Editing a minibinder against an archaeal proline-tRNA ligase

The target was proline-tRNA ligase from Archaea, with this sequence: MVVDGETIELEPNLVSFESVEEEIRGEEIIPHVIEPSFGIDRIIYTVLDHSYYEDSVDGETRAVLRLKSAVVPIEVAVLPLMDRSELSGPARKIVEELRRCGMRVDYDTSGSIGRRYRRNDEIGTPYEVTVDYETLEQGTVTIRDRDSMQQIRVPKDLVAEKLSSLLSGALKFQEAGDLVGPAKEA

The starting minibinder had this sequence: HFAFLESPESLIRFVSEIMRESPNPEDALGALQELYEAVERSGNVSKKVRAFLRFFLYRIAYRIRRQ

This is the structural model for those sequences.
């Protein structure tokens, strides 16, 4: 296929289209009934269209895919507050731990923390873990909820356990830790 | 220039066609990545269409990265 325009460099993140079909339908029982072009287009469109939402944050439009955790490409984004080694080291350790638990995890240091939250809202990431200076001093991180934009602070040693329970629906966000102010998103 | 960028439904059809015609997921990802960069440069796409395009890019990208 020929694309009009110049050569472009893009992110290396890759995802399977076949996995989307299985997750959206909830089962893999009926793979032989529907050709991909006939059924999959309408199912995927309907899911994305029903999940799409816009609201306002600090006078700007926030675009959100309010997807169930089972269908999102990334379940957790791990975000050092700043791109500095004292934050990036602990953040990468958390990434490794969450991935060992089977979670779909992204690591992102680009731009302000608020812009990183917005980029993740657009693709439906339900939770972000932020590693900040309190992480270095007190061993705690924040977890942010996509839909409410609220944040809680939890011990870093409990993050994997809490996220597993949150992603499965066994734990409600307000019950997972003490709410903290969302003022850092600006 | 990119008429399929005018609506989310048209985008989904285009993405589905890329997946159907590509010999492997890496070629499909490459085609979608080129599209994404062109969309970012043009700035003429609704937030909804952009979100849907980015959703597919991350889903395809994650599978290959996981391998």
């Amino acid at each position: 296929m020929v694309v009009d325009g110049e050569t472009i460099e893009l992110e290396p993140n890759l995802v399977s289209f076949e996995s989307v079909e299985e997750e959206i339908r909830g089962e893999e029982i009926i793979p032989h009934v529907i050709e991909p072009s006939f059924g999959i287009d309408r199912i995927i469109y309907t899911v994305l269209d029903h999940s799409y939402y816009e609201d306002s944050v600090d006078g700007e439009t926030r675009a959100v895919l309010r997807l169930k955790s089972a269908v999102v490409p990334i379940e957790v984004a791990v975000l050092p507050l700043m791109d500095r080694s004292e934050l990036s080291g602990p953040a990468r350790k958390i990434v490794e731990e969450l991935r060992r638990c089977g979670m779909r995890v992204d690591y992102d240091t680009s731009g302000s923390i608020g812009r990183r939250y917005r980029r993740n809202d657009e693709i439906g990431t339900p939770y972000e873990v932020t590693v900040d200076y309190e992480t270095l001093e007190q061993g705690t991180v924040t977890i942010r909820d996509r839909d409410s934009m609220q944040q809680i602070r939890v011990p870093k040693d409990l993050v994997a356990e809490k996220l597993s329970s949150l992603l499965s629906g066994a734990l409600k966000f307000q019950e997972a830790g003490d709410l903290v102010g969302p003022a850092k998103e600006a | 220039h990119f008429a399929f960028l005018e609506s989310p439904e048209s985008l989904i059809r285009f993405v589905s066609e890329i997946m159907r015609e590509s010999p492997n997921p890496e070629d499909a990802l490459g085609a979608l990545q080129e599209l994404y960069e062109a969309v970012e440069r043009s700035g003429n796409v609704s937030k909804k269409v952009r979100a849907f395009l980015r959703f597919f890019l991350y889903r395809i990208a994650y599978r290959i990265r996981r391998q």

All structures and binding outcomes described here were predicted by computation, not measured.

The first step, V15W/A61T, scored below the starting design, which remained the reference. Neither binder position had been in steady contact with the target. Trp15, in helix 1, now packed against the target's Asp41 and hydrogen-bonded to it, while Thr61, in helix 3, still had no lasting partner. The binder shifted, bringing more of helix 1 against the target's Tyr45 and Arg42, but its Ala51 lost the target's Tyr52. The bulky indole may have unseated helix 3, although the two edits could not be separated.

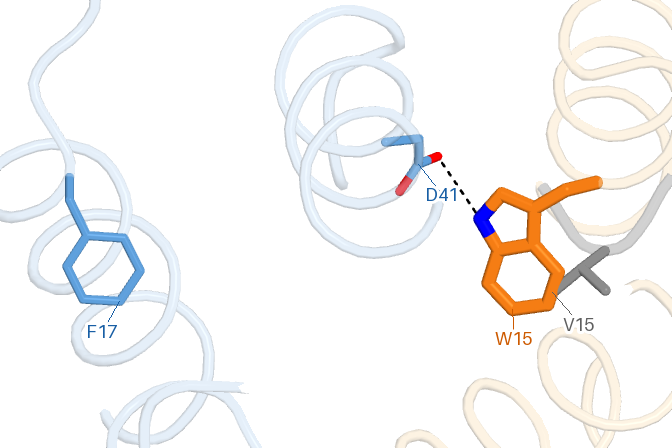
V15W near the target's Phe17 and Asp41, with the old side chain gray, the new one orange and target residues blue. These views use one predicted model apiece and draw its polar contacts as dashes; a bond that most other predictions lack is treated as absent in the text.

Next came R54D, which was predicted to bind far worse. The binder's Arg54, in helix 3, had formed a salt bridge with the target's Glu122, hydrogen-bonded to the backbone of Arg119, and lain against Arg119 and Ile123. With aspartate, the complex could not be modelled with confidence. Aspartate is short, cannot donate that hydrogen bond and would bring negative charge toward Glu122, so the likely cause was the loss of an anchor. The edit was dropped.

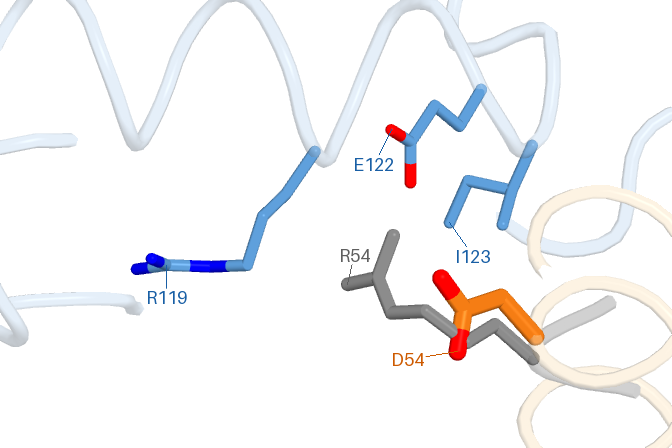
R54D with the target's Arg119, Glu122 and Ile123.

The predicted effect of I12V/Y62E was positive, and this design became the reference. In helix 1, Ile12 had packed on the target's Asp41 and Tyr45; the smaller valine kept both and added Ile44 as the binder shifted. In helix 3, Glu62 lay against the target's Ile74 and Arg104, as the tyrosine had. The binder's Arg66 also gained a hydrogen bond to the backbone of the target's Gly102. Valine may have let helix 1 settle closer, and an acid plausibly suited the neighborhood of Arg104, though no salt bridge appeared. Neither edit could be credited alone.

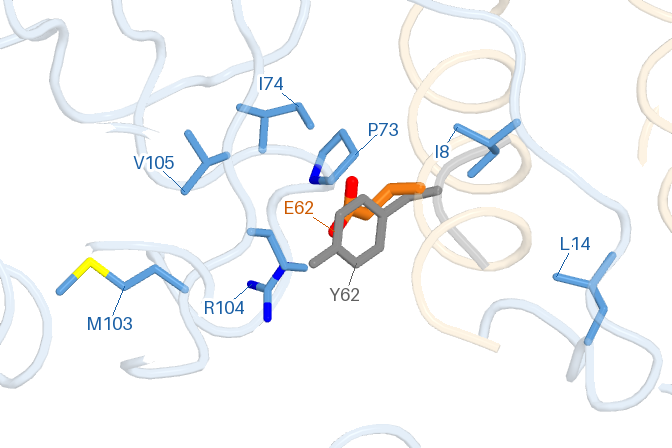
Y62E among target residues including Pro73, Ile74, Met103 and Arg104.

A51V left the prediction essentially unchanged and was not kept. The binder's Ala51 had sat against the target's Tyr52 and Glu122, and valine reached Leu65 as well. In the adjusted pose, however, the binder's Lys47 traded the target's Thr61 for Ala63, and its Lys48 lost a backbone hydrogen bond with Tyr52. The added hydrophobic contact may have been offset by this disturbance at the start of helix 3.

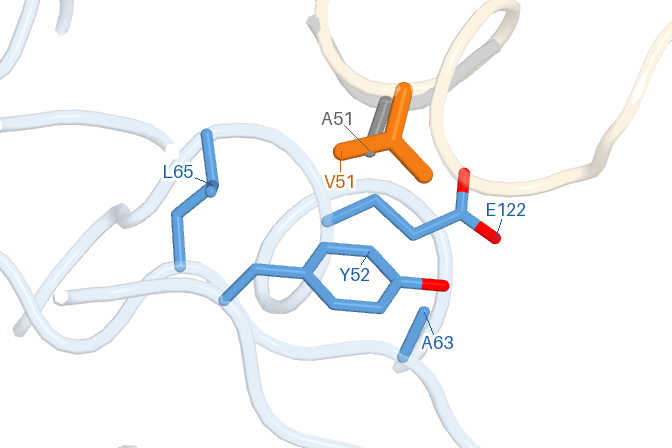
A51V with the target's Tyr52, Ala63, Leu65 and Glu122.

With P8A, the design scored level with the reference, which stayed in place. Proline and alanine, early in the binder's helix 1, both only grazed the target's Tyr45. The pose moved and the binder's Val12 came away from the target's Ile44, without an evident cost. Position 8 seemed too peripheral for this swap to matter.

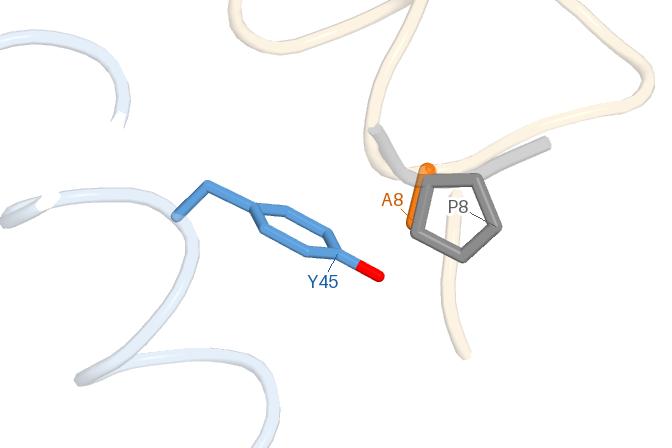
P8A beside the target's Tyr45.

The pair A51K/R54H scored far below the reference and was discarded. No reliable placement of the binder emerged, so there were no new contacts to read. Histidine is shorter than arginine and mostly neutral, making it an unlikely substitute in the bonds to the target's Glu122 and the Arg119 backbone. Lysine may also have crowded the space by the target's Tyr52 where alanine had fitted. Its share was unknown, but the earlier aspartate result suggested that losing Arg54 could have been enough.

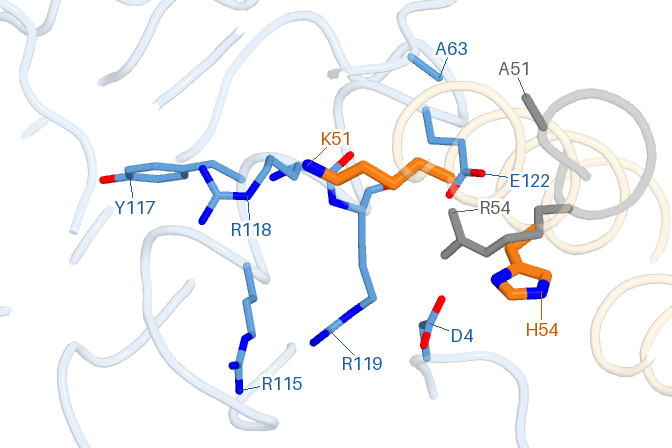
A51K/R54H laid onto the earlier design's pose, with target residues including Ala63, Arg118, Arg119 and Glu122.

Y58H made no appreciable difference to predicted binding, and the tyrosine was retained. The binder's Tyr58, in helix 3, had rested on the target's Pro73 and Ile123, and histidine kept both contacts despite a shift in pose. A smaller flat ring apparently covered this hydrophobic patch about as well.

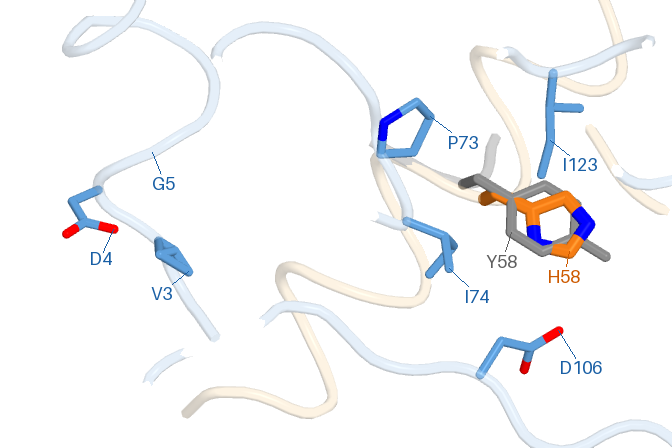
Y58H with target residues including Pro73, Ile74 and Ile123.

For L57F/R59I, both in helix 3, the predicted effect was negative, so neither was carried forward. Binder position 57 had no stable target contact as leucine or phenylalanine. Arg59 had only brushed the target's Val71 and Pro73, whereas isoleucine packed against Pro73. The binder moved, though, and its Arg66 lost the hydrogen bond to the target's Gly102. The larger phenylalanine might have disturbed the binder's own packing, or the long, charged Arg59 might have mattered more than its contacts suggested; this step could not distinguish the two.

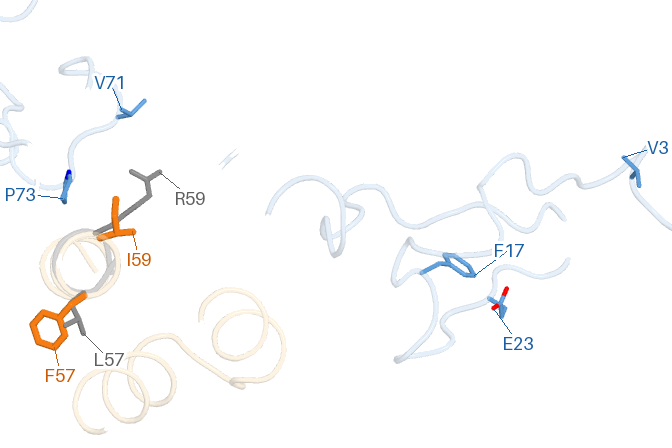
L57F/R59I with target residues including Phe17, Val71 and Pro73.

S16M was predicted to bind better and became the new reference. The binder's Ser16, in helix 1, had hydrogen-bonded to the target's Asp41. Methionine gave up that bond but, with a shift in pose, packed against Asp41 and extended to Ile24 and Ile44. As a lone edit, it could take the credit. Covering two isoleucines with a flexible hydrophobic side chain was probably worth more than a serine hydrogen bond that had to compete with water.

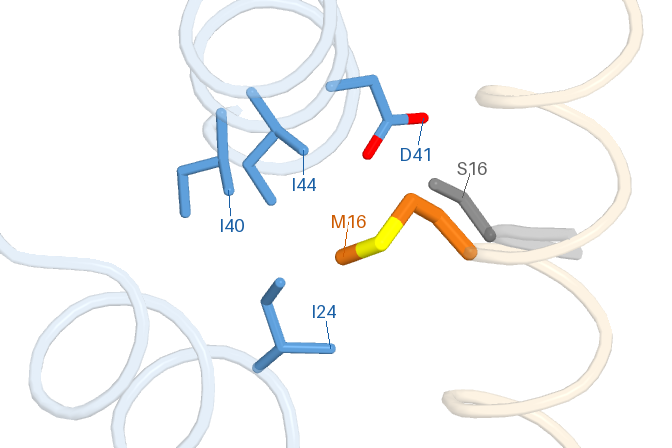
S16M with the target's Ile24, Ile40, Asp41 and Ile44.

The following step, R66Q, scored on a par with the reference and was set aside. Arg66, at the end of the binder's helix 3, had hydrogen-bonded to the target's Gly102 backbone while sitting close to the like charge of Arg104. Glutamine lost the bond, removed the repulsion and made only glancing contact with Arg104. These effects may have cancelled, or both may have been small. Either way, the result argued against that bond alone explaining the earlier gain and loss in which it figured.

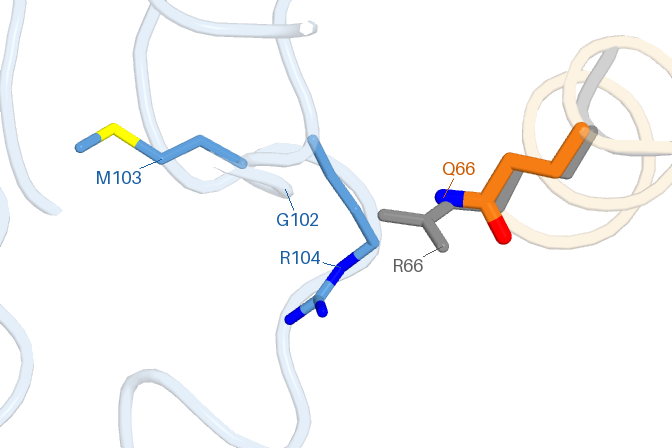
R66Q with the target's Gly102, Met103 and Arg104.

The predicted effect of K47R was neutral, and lysine stayed. Both side chains, at the start of the binder's helix 3, lay against the target's Thr61. One long, positive residue had replaced another, and the guanidinium group found no additional partner.

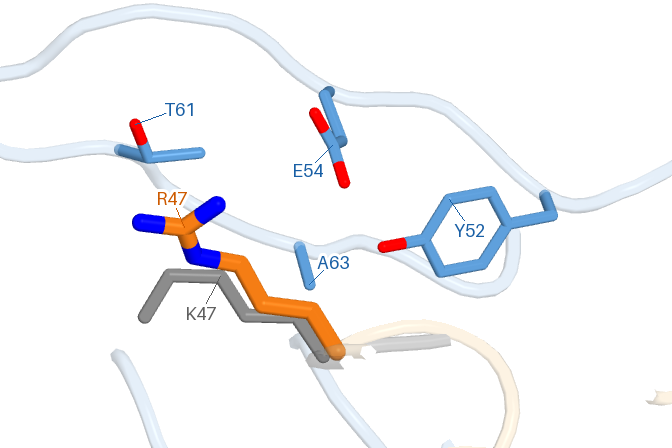
K47R with the target's Tyr52, Glu54, Thr61 and Ala63.

F55V/E62D was predicted to bind far worse and was not adopted. The binder's Phe55, in the middle of helix 3, had filled a hydrophobic pocket formed by the target's Phe17, Leu48, Leu65, Leu67 and Pro73. Valine kept Leu48 and Pro73 and picked up Ile123, but lost the rest. Asp62, a methylene shorter than glutamate, no longer held Ile74 or Arg104, and the binder took up a different pose. An underfilled pocket was a plausible cause, but both edits shortened interface side chains and either could have contributed.

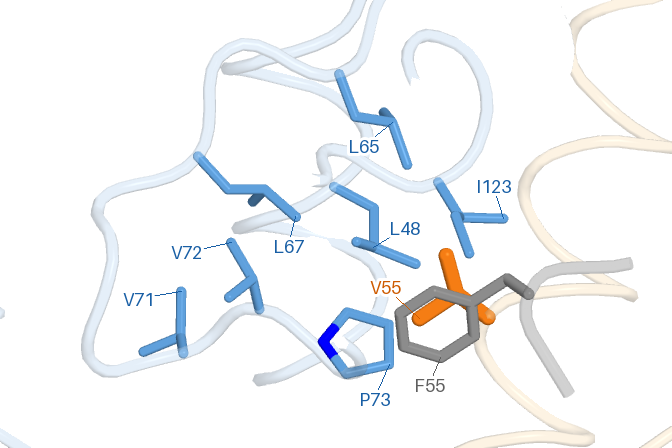
F55V with target residues including Leu48, Leu65, Leu67, Pro73 and Ile123.

A3E scored about the same as the reference and was left out. This position, in the loop at the binder's N-terminus, had no persistent contact as either residue, so the new charge presumably stayed in solvent. Elsewhere, the binder's Arg13 came against the target's Phe38 without a predicted benefit.

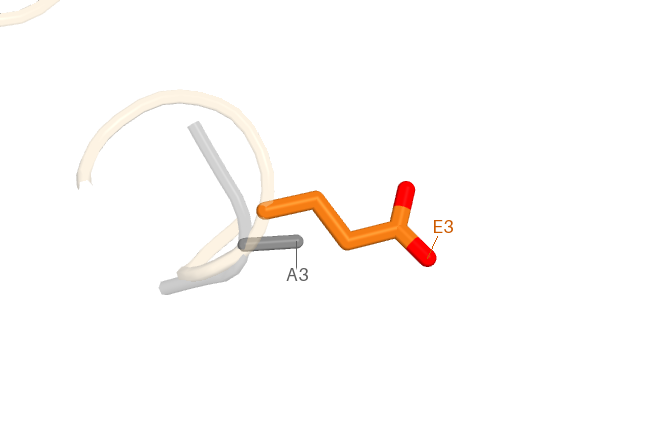
A3E, with no target residue close enough to be drawn.

With M19L/F55Y, predicted binding held steady, and the reference stood. In helix 1, Met19 had made no regular contact, and leucine just skimmed the target's Phe17. The binder's Tyr55 lost Phe17 but kept Leu48, Leu65, Leu67 and Pro73, and hydrogen-bonded to the backbone of Val71. Set beside the valine variant, this suggested that the pocket needed a large ring and could accept a hydroxyl with a partner, although both comparisons involved a second edit.

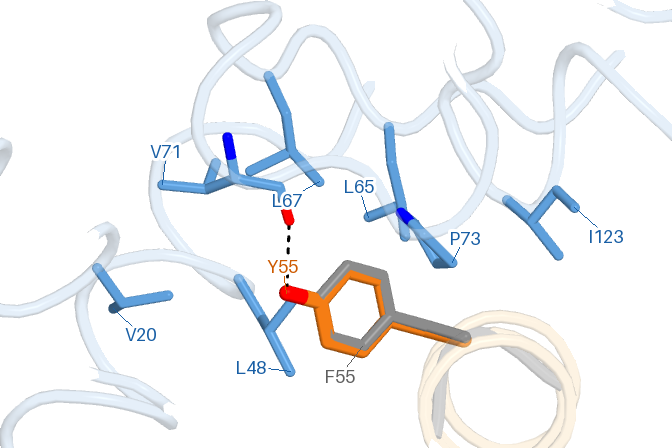
F55Y with target residues including Leu48, Leu65, Leu67, Val71 and Pro73.

E9Y was predicted to bind neither better nor worse and was not kept. The binder's Glu9, in helix 1, had formed a salt bridge with the target's Arg42 and packed on Tyr45; tyrosine packed on both instead. As the pose shifted, the binder's Arg13 gained the target's Phe38 and its Val12 lost Ile44. Ring packing seemed a roughly even trade for the charge pair.

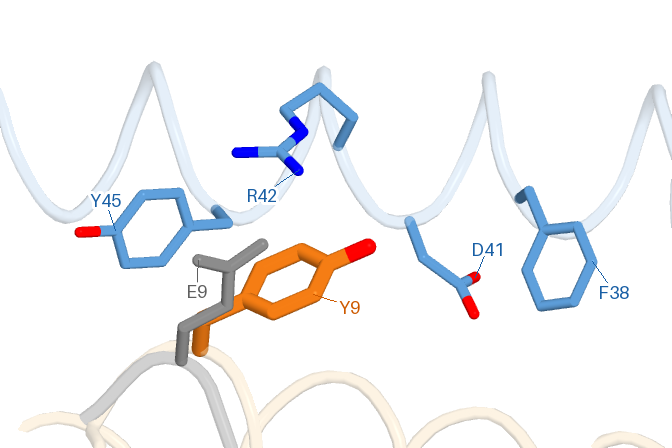
E9Y with the target's Phe38, Asp41, Arg42 and Tyr45.

The best design overall carried I12V/S16M/Y62E and scored far above the start, with a confidently predicted interface. Its sequence was: HFAFLESPESLVRFVMEIMRESPNPEDALGALQELYEAVERSGNVSKKVRAFLRFFLYRIAERIRRQ

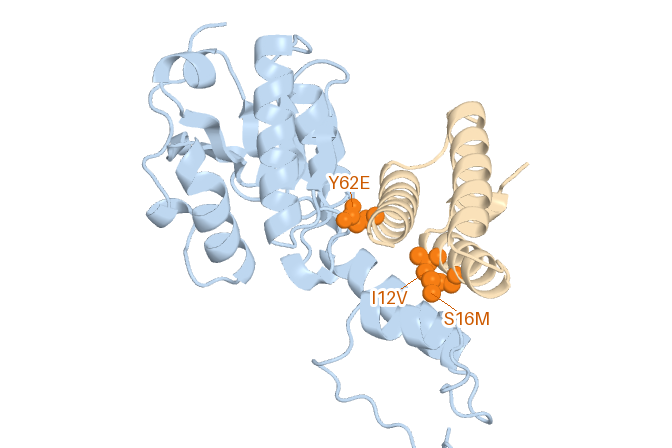
The whole final complex, with the target pale blue, the binder pale orange and the side chains that differ from the start as orange spheres.

Taken together, the predictions favored a binder that gripped this target with helix 3, supported by helix 1. The clearest requirement was arginine at binder position 54, engaging the target's Glu122 and Arg119 backbone. Position 55 appeared to need a large aromatic for the pocket around the target's Leu48, Leu65, Leu67 and Pro73, while either tyrosine or histidine served at 58. The binder's Phe52 and Phe56 extended the hydrophobic contact and its Lys48 paired with the target's Asp49, but these were never varied.

On helix 1, the predictions favored methionine over serine at 16, reaching the target's Ile24 and Ile44. Valine at 12 and glutamate at 62 were favored as a pair. Binder positions 3, 8, 9, 19, 47 and 66 tolerated the substitutions tried, and 51 accepted alanine or valine. The predictions argued most strongly against replacing Arg54 and against shortening 55 and 62 together, and also against V15W/A61T and L57F/R59I, where new contacts came with a shifted pose and losses elsewhere.